# Fitting a nanobody to a hydrophobic peptidase surface

How does a binder grip a patch of greasy β-strands bordered by lysine-rich loop segments? Nonpolar side chains offer surface to bury but little directional guidance, while any polar group that gets covered needs a partner to replace its water.

That is the problem posed by our target, a peptidase S24/S26A/S26B/S26C domain-containing protein from Alphaproteobacteria. The binder is a 123-residue nanobody. All structures and binding effects here are computed, not measured.

Target sequence: MFKIFRVSGTSMQPTLVSGDYVLATSIVNNFLKKNSLVVFFDNTHSYIIKRIKEINKENLFLKSDNLATDSAFCQVPITRNKPIFLVLFIFKKK

Starting nanobody: QVQLVESGGGLAKPGGSLRLSCVATGTIPRMIIMGWYRQAPGKDRELVAEIAIGGITDYADSVKGRFTISRDDAKNAVYLQMSDLKSEDTAVYYCNIRTLKWRGGVLAEDSYWGQGTRVTVSS

In silico complex, binder last:
């Protein structure tokens, strides 16, 4: 499945800025690796974009590209069985 | 605006083949995702196949190995080659195109649907 997501916020600067779009896929099988961009759903937010810092067979460890931002998602790993989208392409707003 | 014209539906026998075509007309924005969906009587519309910009494809499990999606950006078209047709493939097939376009200095997403083409597979 493919989805288009609109970027908001500052946590992925300078890679992504508010108003950018990403094309992402739920076909993530063997394609998730360190430094991949991923989108996942947070119950307090619609969708969250982060970068894979480290990965093992059960967990993803995430980071923001903007080092000035704190995020709870960077402190707690995400289970690999959670619905995740792999970012394939970035459409810059300008 | 954008109009989608589907064609290539009709009657087929089990094991037969059909090729669906969808051509977009009008002022067509950059097409990011093109796809085929189907709806059988009494069922929800389901994804059959999608093809993204860059040529990456995804298929429903029920059609893998039998159906092939392709796109021709020069003709603003998406195709579904349907082979080894089964009675369960009987449905109305809908073309979908998702686009990005500059609109007043911002990037905007739009989605367009065709009117559908009927496919009937019967012995």

Numbering is sequential along each chain, not by an antibody scheme. Each round applies script-chosen mutations to the working design, the best nanobody so far. Its three binding loops are CDR1, CDR2 and CDR3.

## Round 1: E50I+I56L

Problem: Does E50I+I56L loosen the binder's hold?

Solution: Yes, the predicted hold is weaker. In CDR2, I50 still touches target F2 but cannot make the glutamate's hydrogen bond to its backbone. L56 leaves target F2 and L88 for I27 and F31, and CDR1 loses some packing. Either mutation could be responsible, and neither is kept.

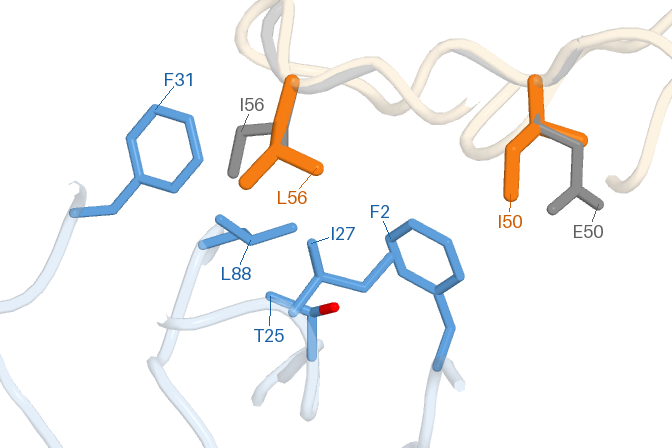
E50I+I56L near target F2, I27, F31 and L88, with the old binder laid onto the new pose (old side chains gray, new orange, target blue). Here and below, any dashes link polar atoms that lie close in one sampled model; only those that persist from model to model count as bonds in the text.

## Round 2: I33P+E109Q

Problem: Does I33P+E109Q disrupt association with the target?

Solution: Yes, modelled association suffers, so the pair is dropped. Beforehand, I33 in CDR1 lies against target F2, I4 and L23, and E109 in CDR3 meets target I4. The variant has no reliable pose, though proline plausibly costs packing and strains the backbone.

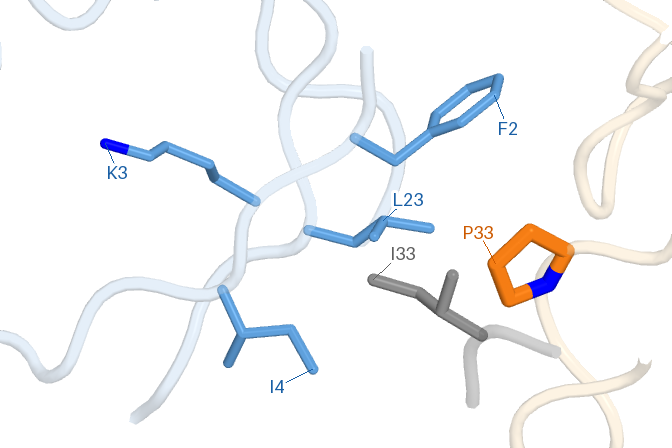
I33P beside target F2, K3, I4 and L23.

## Round 3: I32E+E50F+D58N+R98I

Problem: Does the I32E+E50F+D58N+R98I variant bind less well than the working design?

Solution: Yes, far less well by prediction, and it is discarded. I32E puts a charge where isoleucine met hydrophobic target I4, L23 and F91. The other mutations replace residues that hydrogen-bond to the backbone of target M1 or F2. Both could hurt, but the variant cannot be placed with confidence.

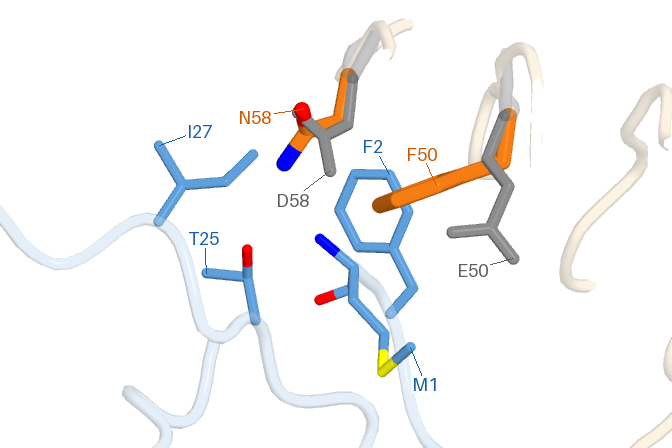
E50F+D58N laid onto the earlier pose, near target M1, F2 and I27.

## Round 4: R30A+E50Q

Problem: Does R30A+E50Q lose or gain affinity?

Solution: It loses predicted affinity, so the starting design stays. In CDR1, A30 gives up the arginine's contact with target F91. Q50 still touches target F2, but neither it nor binder R98 bonds to that backbone, and binder I33 loses packing. The echo of round 1 suggests that E50's hydrogen bond matters.

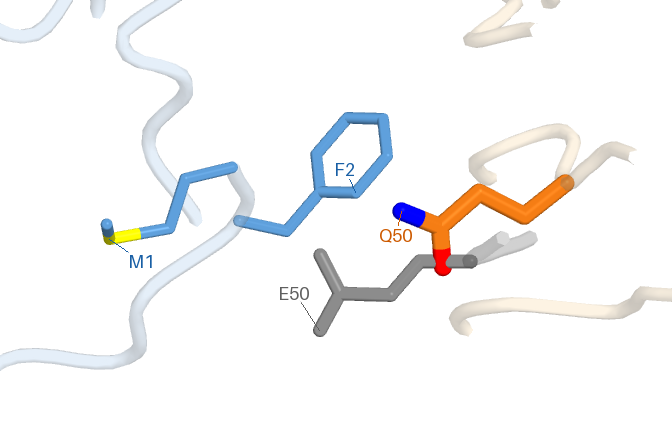
E50Q beside target M1 and F2.

## Round 5: I53L

Problem: Is I53L a favourable change for binding?

Solution: It is predicted to be neutral. I53 in CDR2 only grazes target L23 and F91, whereas leucine, branching farther from the backbone, settles against F91. The added contact brings no clear benefit, and the working design is unchanged.

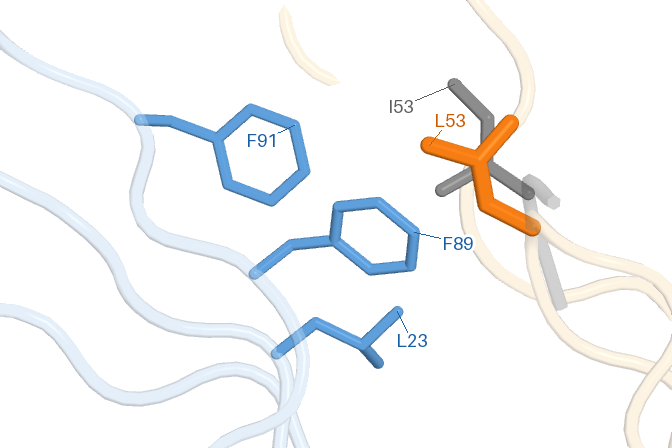
I53L near target L23, F89 and F91.

## Round 6: I53L+W102Y

Problem: Does I53L+W102Y weaken the binder's grip?

Solution: No, the predicted grip is firmer, and both mutations are carried forward. L53 again meets target F91. In CDR3, W102 rested against target K93 and K94; Y102 still touches K93 and hydrogen-bonds to the backbone of K92 and K93. Since I53L alone is neutral, tyrosine probably makes the difference, with a hydroxyl that can both donate and accept hydrogen bonds.

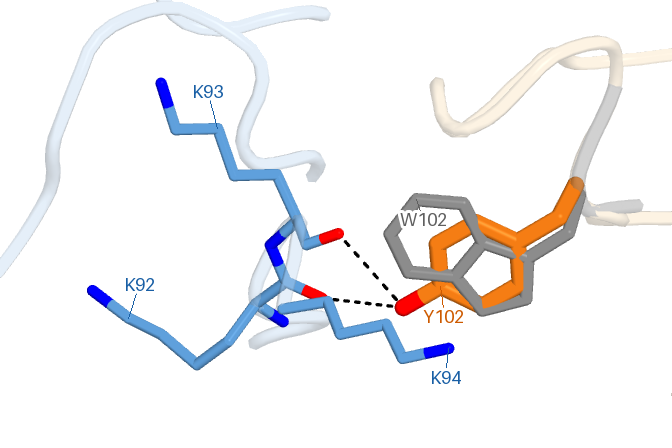
W102Y beside target K92, K93 and K94.

## Round 7: I32V

Problem: Does I32V interfere with association?

Solution: No, computed association is about the same. Valine is one carbon smaller but still reaches target I4, L23 and F91, so that carbon seems dispensable. The working design keeps I32.

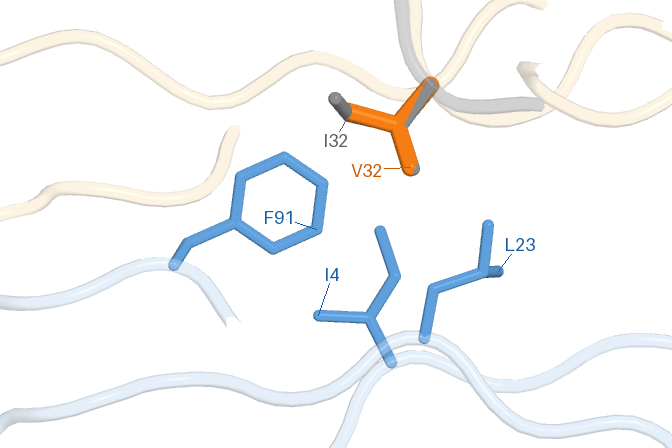
I32V against target I4, L23 and F91.

## Round 8: E109P

Problem: Does the E109P variant bind less well than the working design?

Solution: No, it is predicted to bind better and becomes the working design. This CDR3 position trades contact with target I4 for target Y21. Proline rings often sit well against aromatic faces, and this one may also steady the loop or help by removing a charge beside a greasy surface.

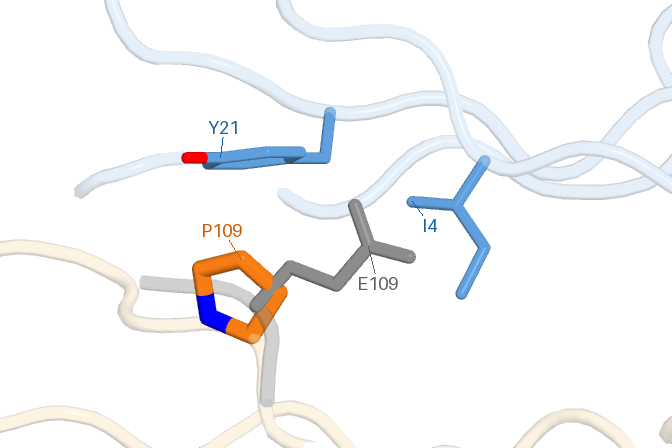
E109P near target I4 and Y21.

## Round 9: A52S+L53V+L100M+L107F

Problem: Does A52S+L53V+L100M+L107F lower or raise affinity?

Solution: Predicted affinity falls sharply, and the set is rejected. In the working design, A52 touches target F2, L53 meets target F89 and F91, and CDR3's L100 and L107 both cover target Y21 and F91. Reshaping them together may spoil the fit, but no dependable pose shows how.

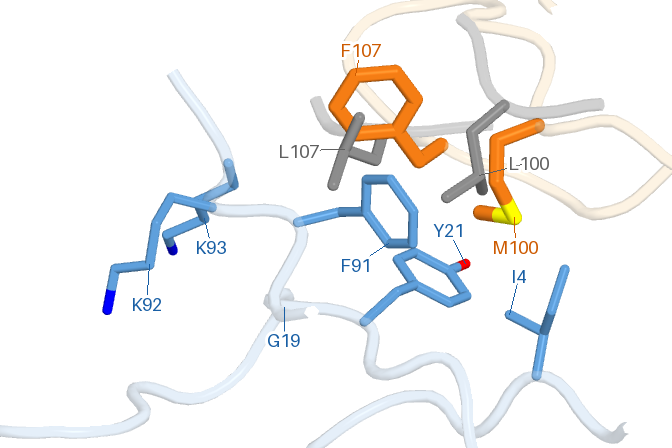
L100M+L107F near target I4, Y21, F91 and K93.

## Round 10: I32V+L53R+T57I+L107R

Problem: Does I32V+L53R+T57I+L107R favour binding?

Solution: No, it is strongly unfavourable in the model and is not kept. Binder positions 32, 53 and 57 have the same neighbours as before. R107 stays on target Y21, with a backbone hydrogen bond, but loses target F91 and K93. Binder Y102 loses its bond to target K92 and its packing against K93. Two new charges beside aromatic rings may be costly to bury.

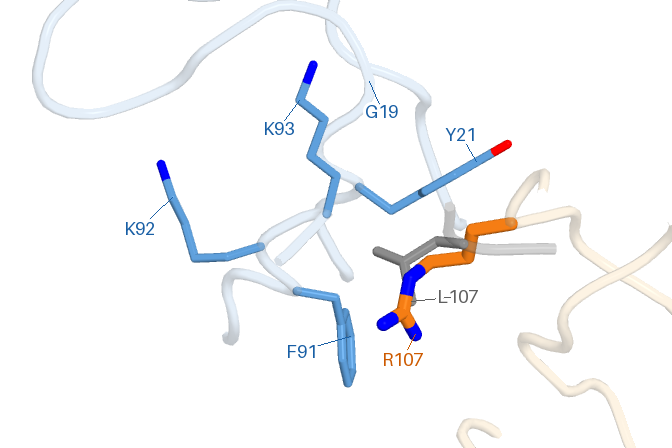
L107R near target Y21, F91, K92 and K93.

## Round 11: A52V+I56L+T57A+L100H

Problem: Does A52V+I56L+T57A+L100H reduce the hold on the target?

Solution: Yes, the predicted hold is much weaker, so the working design stands. V52 adds contact with target L23, L56 swaps target L88 for I27, A57 stays peripheral, and the more polar H100 remains on target Y21 and F91. Elsewhere, binder L53 loses target F89, and binder Y102 loses the same contacts as in round 10. Small shifts may be spreading across the interface.

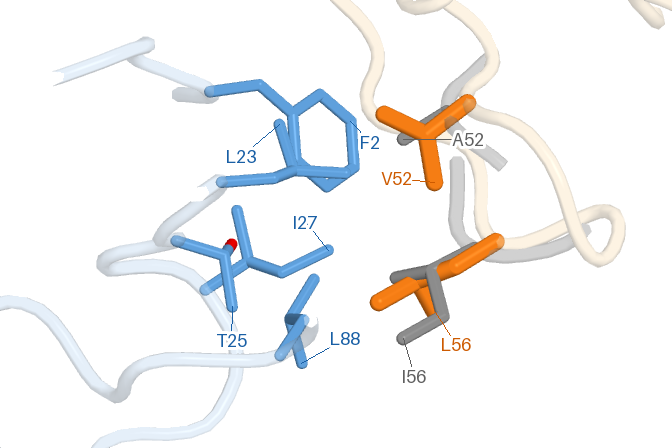
A52V+I56L near target F2, L23, I27 and L88.

## Round 12: P29G+I32V+R98Q+T99S

Problem: Does P29G+I32V+R98Q+T99S disrupt association?

Solution: No, modelled association improves, and all four mutations are adopted. V32 preserves its packing, while binder positions 29 and 99 have no stable contact before or after. R98 by now only brushes target F2 and I4, and Q98 brushes just I4. Binder R30 regains target F91, perhaps through a more flexible CDR1, but the contacts do not clearly explain the gain.

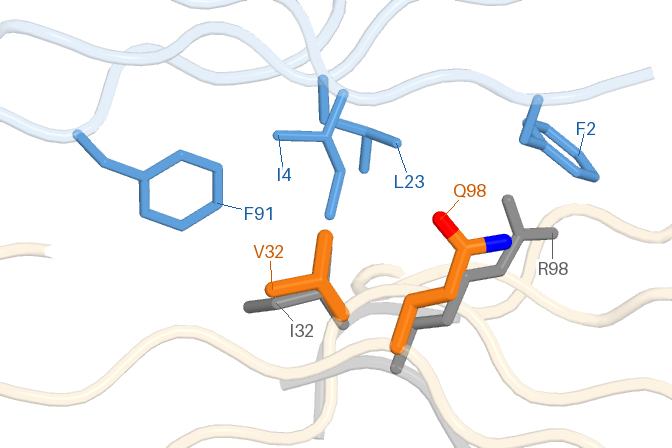
I32V+R98Q near target F2, I4, L23 and F91.

## Round 13: I33W+E50M+A52L+I56M

Problem: Is the I33W+E50M+A52L+I56M variant a poorer binder than the working design?

Solution: Yes, it is predicted to be far poorer and is set aside. All four original residues touch target F2. Tryptophan and leucine may overcrowd that space, and methionine cannot replace E50's hydrogen bond. With no trustworthy pose, these remain inferences.

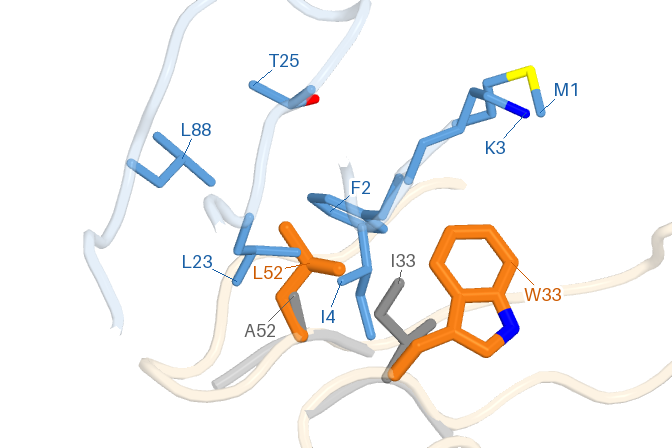
I33W+A52L laid onto the earlier pose, near target F2, I4, L23 and L88.

## Round 14: I33P+A108V

Problem: Does I33P+A108V cost affinity or add it?

Solution: It costs a great deal of predicted affinity and is dropped. I33 spans target F2, K3, I4 and L23, while A108 in CDR3 merely skims target Y21. The new pose is uncertain, but together with round 2 the result casts suspicion on the proline.

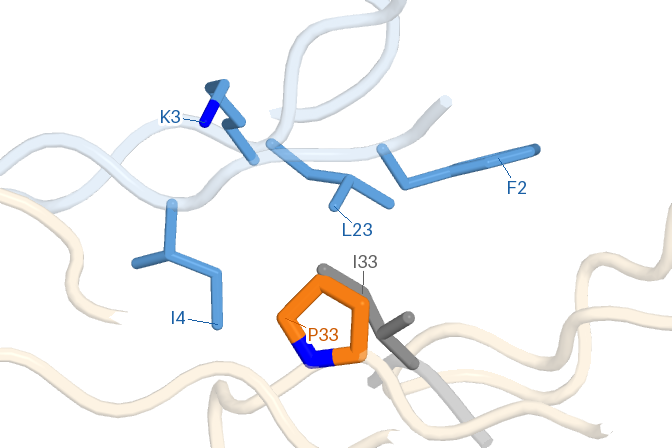
I33P with target F2, K3, I4 and L23.

## Round 15: S111N

Problem: Is S111N good for binding?

Solution: It is predicted to be neither helpful nor harmful. Neither side chain at this CDR3 position makes lasting contact with the target, which probably explains the indifference. S111 stays.

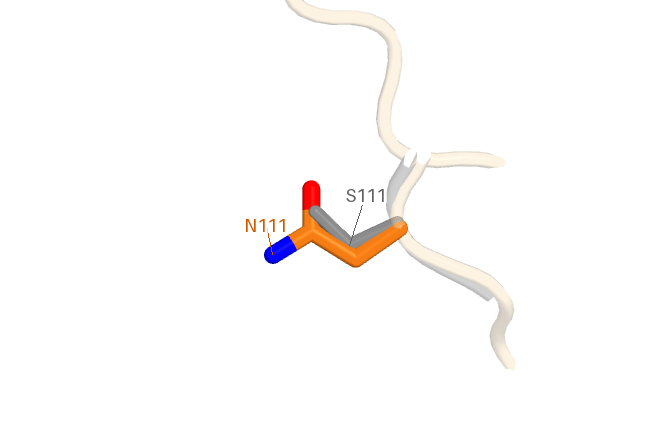
S111N, with no target residue close enough to draw.

## Round 16: I33L+A52W+Y102W+L107Y

Problem: Does I33L+A52W+Y102W+L107Y loosen the grip?

Solution: Yes, the computed grip is far weaker, and nothing is kept. No reliable pose emerges. A52W adds bulk beside target F2, and Y102W removes the hydroxyl from a residue that now bonds only to target K93. I33L and L107Y reshape side chains lying on the hydrophobic strands, so any of the four could contribute.

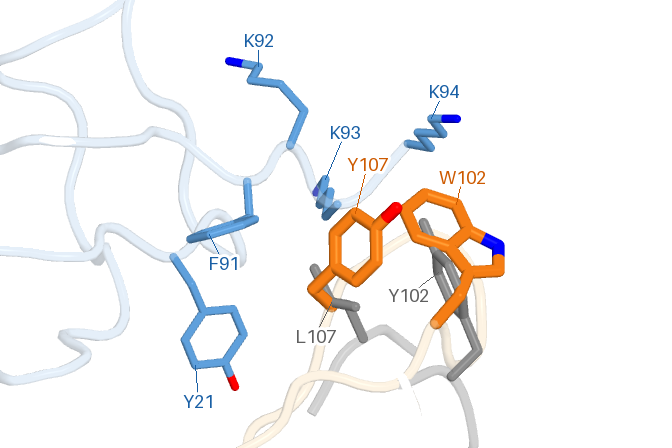
Y102W+L107Y laid onto the earlier pose, near target Y21, F91 and K93.

## Round 17: V32T+A52N+L53Y+L100F

Problem: Does V32T+A52N+L53Y+L100F upset association?

Solution: Yes, predicted association is badly disrupted, and the variant is rejected. Binder V32, L53 and L100 all touch target F91, while A52 meets target F2. Added polarity at 32 and 52 and larger rings at 53 and 100 may suit this surface poorly, though the pose is too uncertain to say.

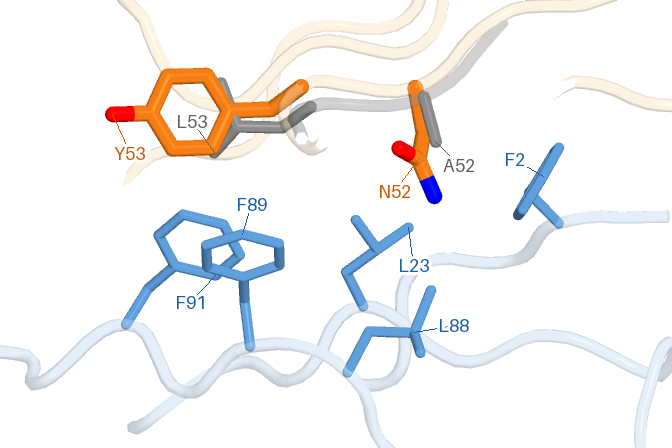
A52N+L53Y laid onto the earlier pose, near target F2, L23, F89 and F91.

## What this target wants

The best design comes from round 12 and carries P29G+I32V+I53L+R98Q+T99S+W102Y+E109P. It is predicted to bind far better than the start, with moderate confidence in the modelled interface.

Final nanobody: QVQLVESGGGLAKPGGSLRLSCVATGTIGRMVIMGWYRQAPGKDRELVAEIALGGITDYADSVKGRFTISRDDAKNAVYLQMSDLKSEDTAVYYCNIQSLKYRGGVLAPDSYWGQGTRVTVSS

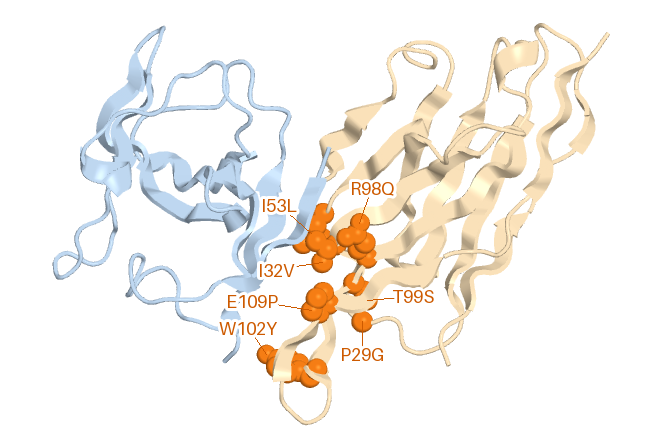
The final complex, with the target pale blue, the binder pale orange and side chains that differ from the start as orange spheres.

The predictions favour modestly sized aliphatic side chains over the target's strands. Binder I33, A52 and I56 surround target F2. Valine or isoleucine at binder position 32 joins L53, L100 and L107 around target F91, with binder R30 alongside. Proline at 109, the clearest single improvement, rests on target Y21.

At the edges, they favour polar groups that reach the target's backbone: E50 to target F2, D58 to target M1 and Y102 to target K93.

The changes to avoid are proline at binder position 33, anything larger than alanine at 52, loss of E50, and new charge or aromatic bulk in the hydrophobic centre. Each appears only alongside other mutations, so treat these as patterns in the predictions rather than isolated effects.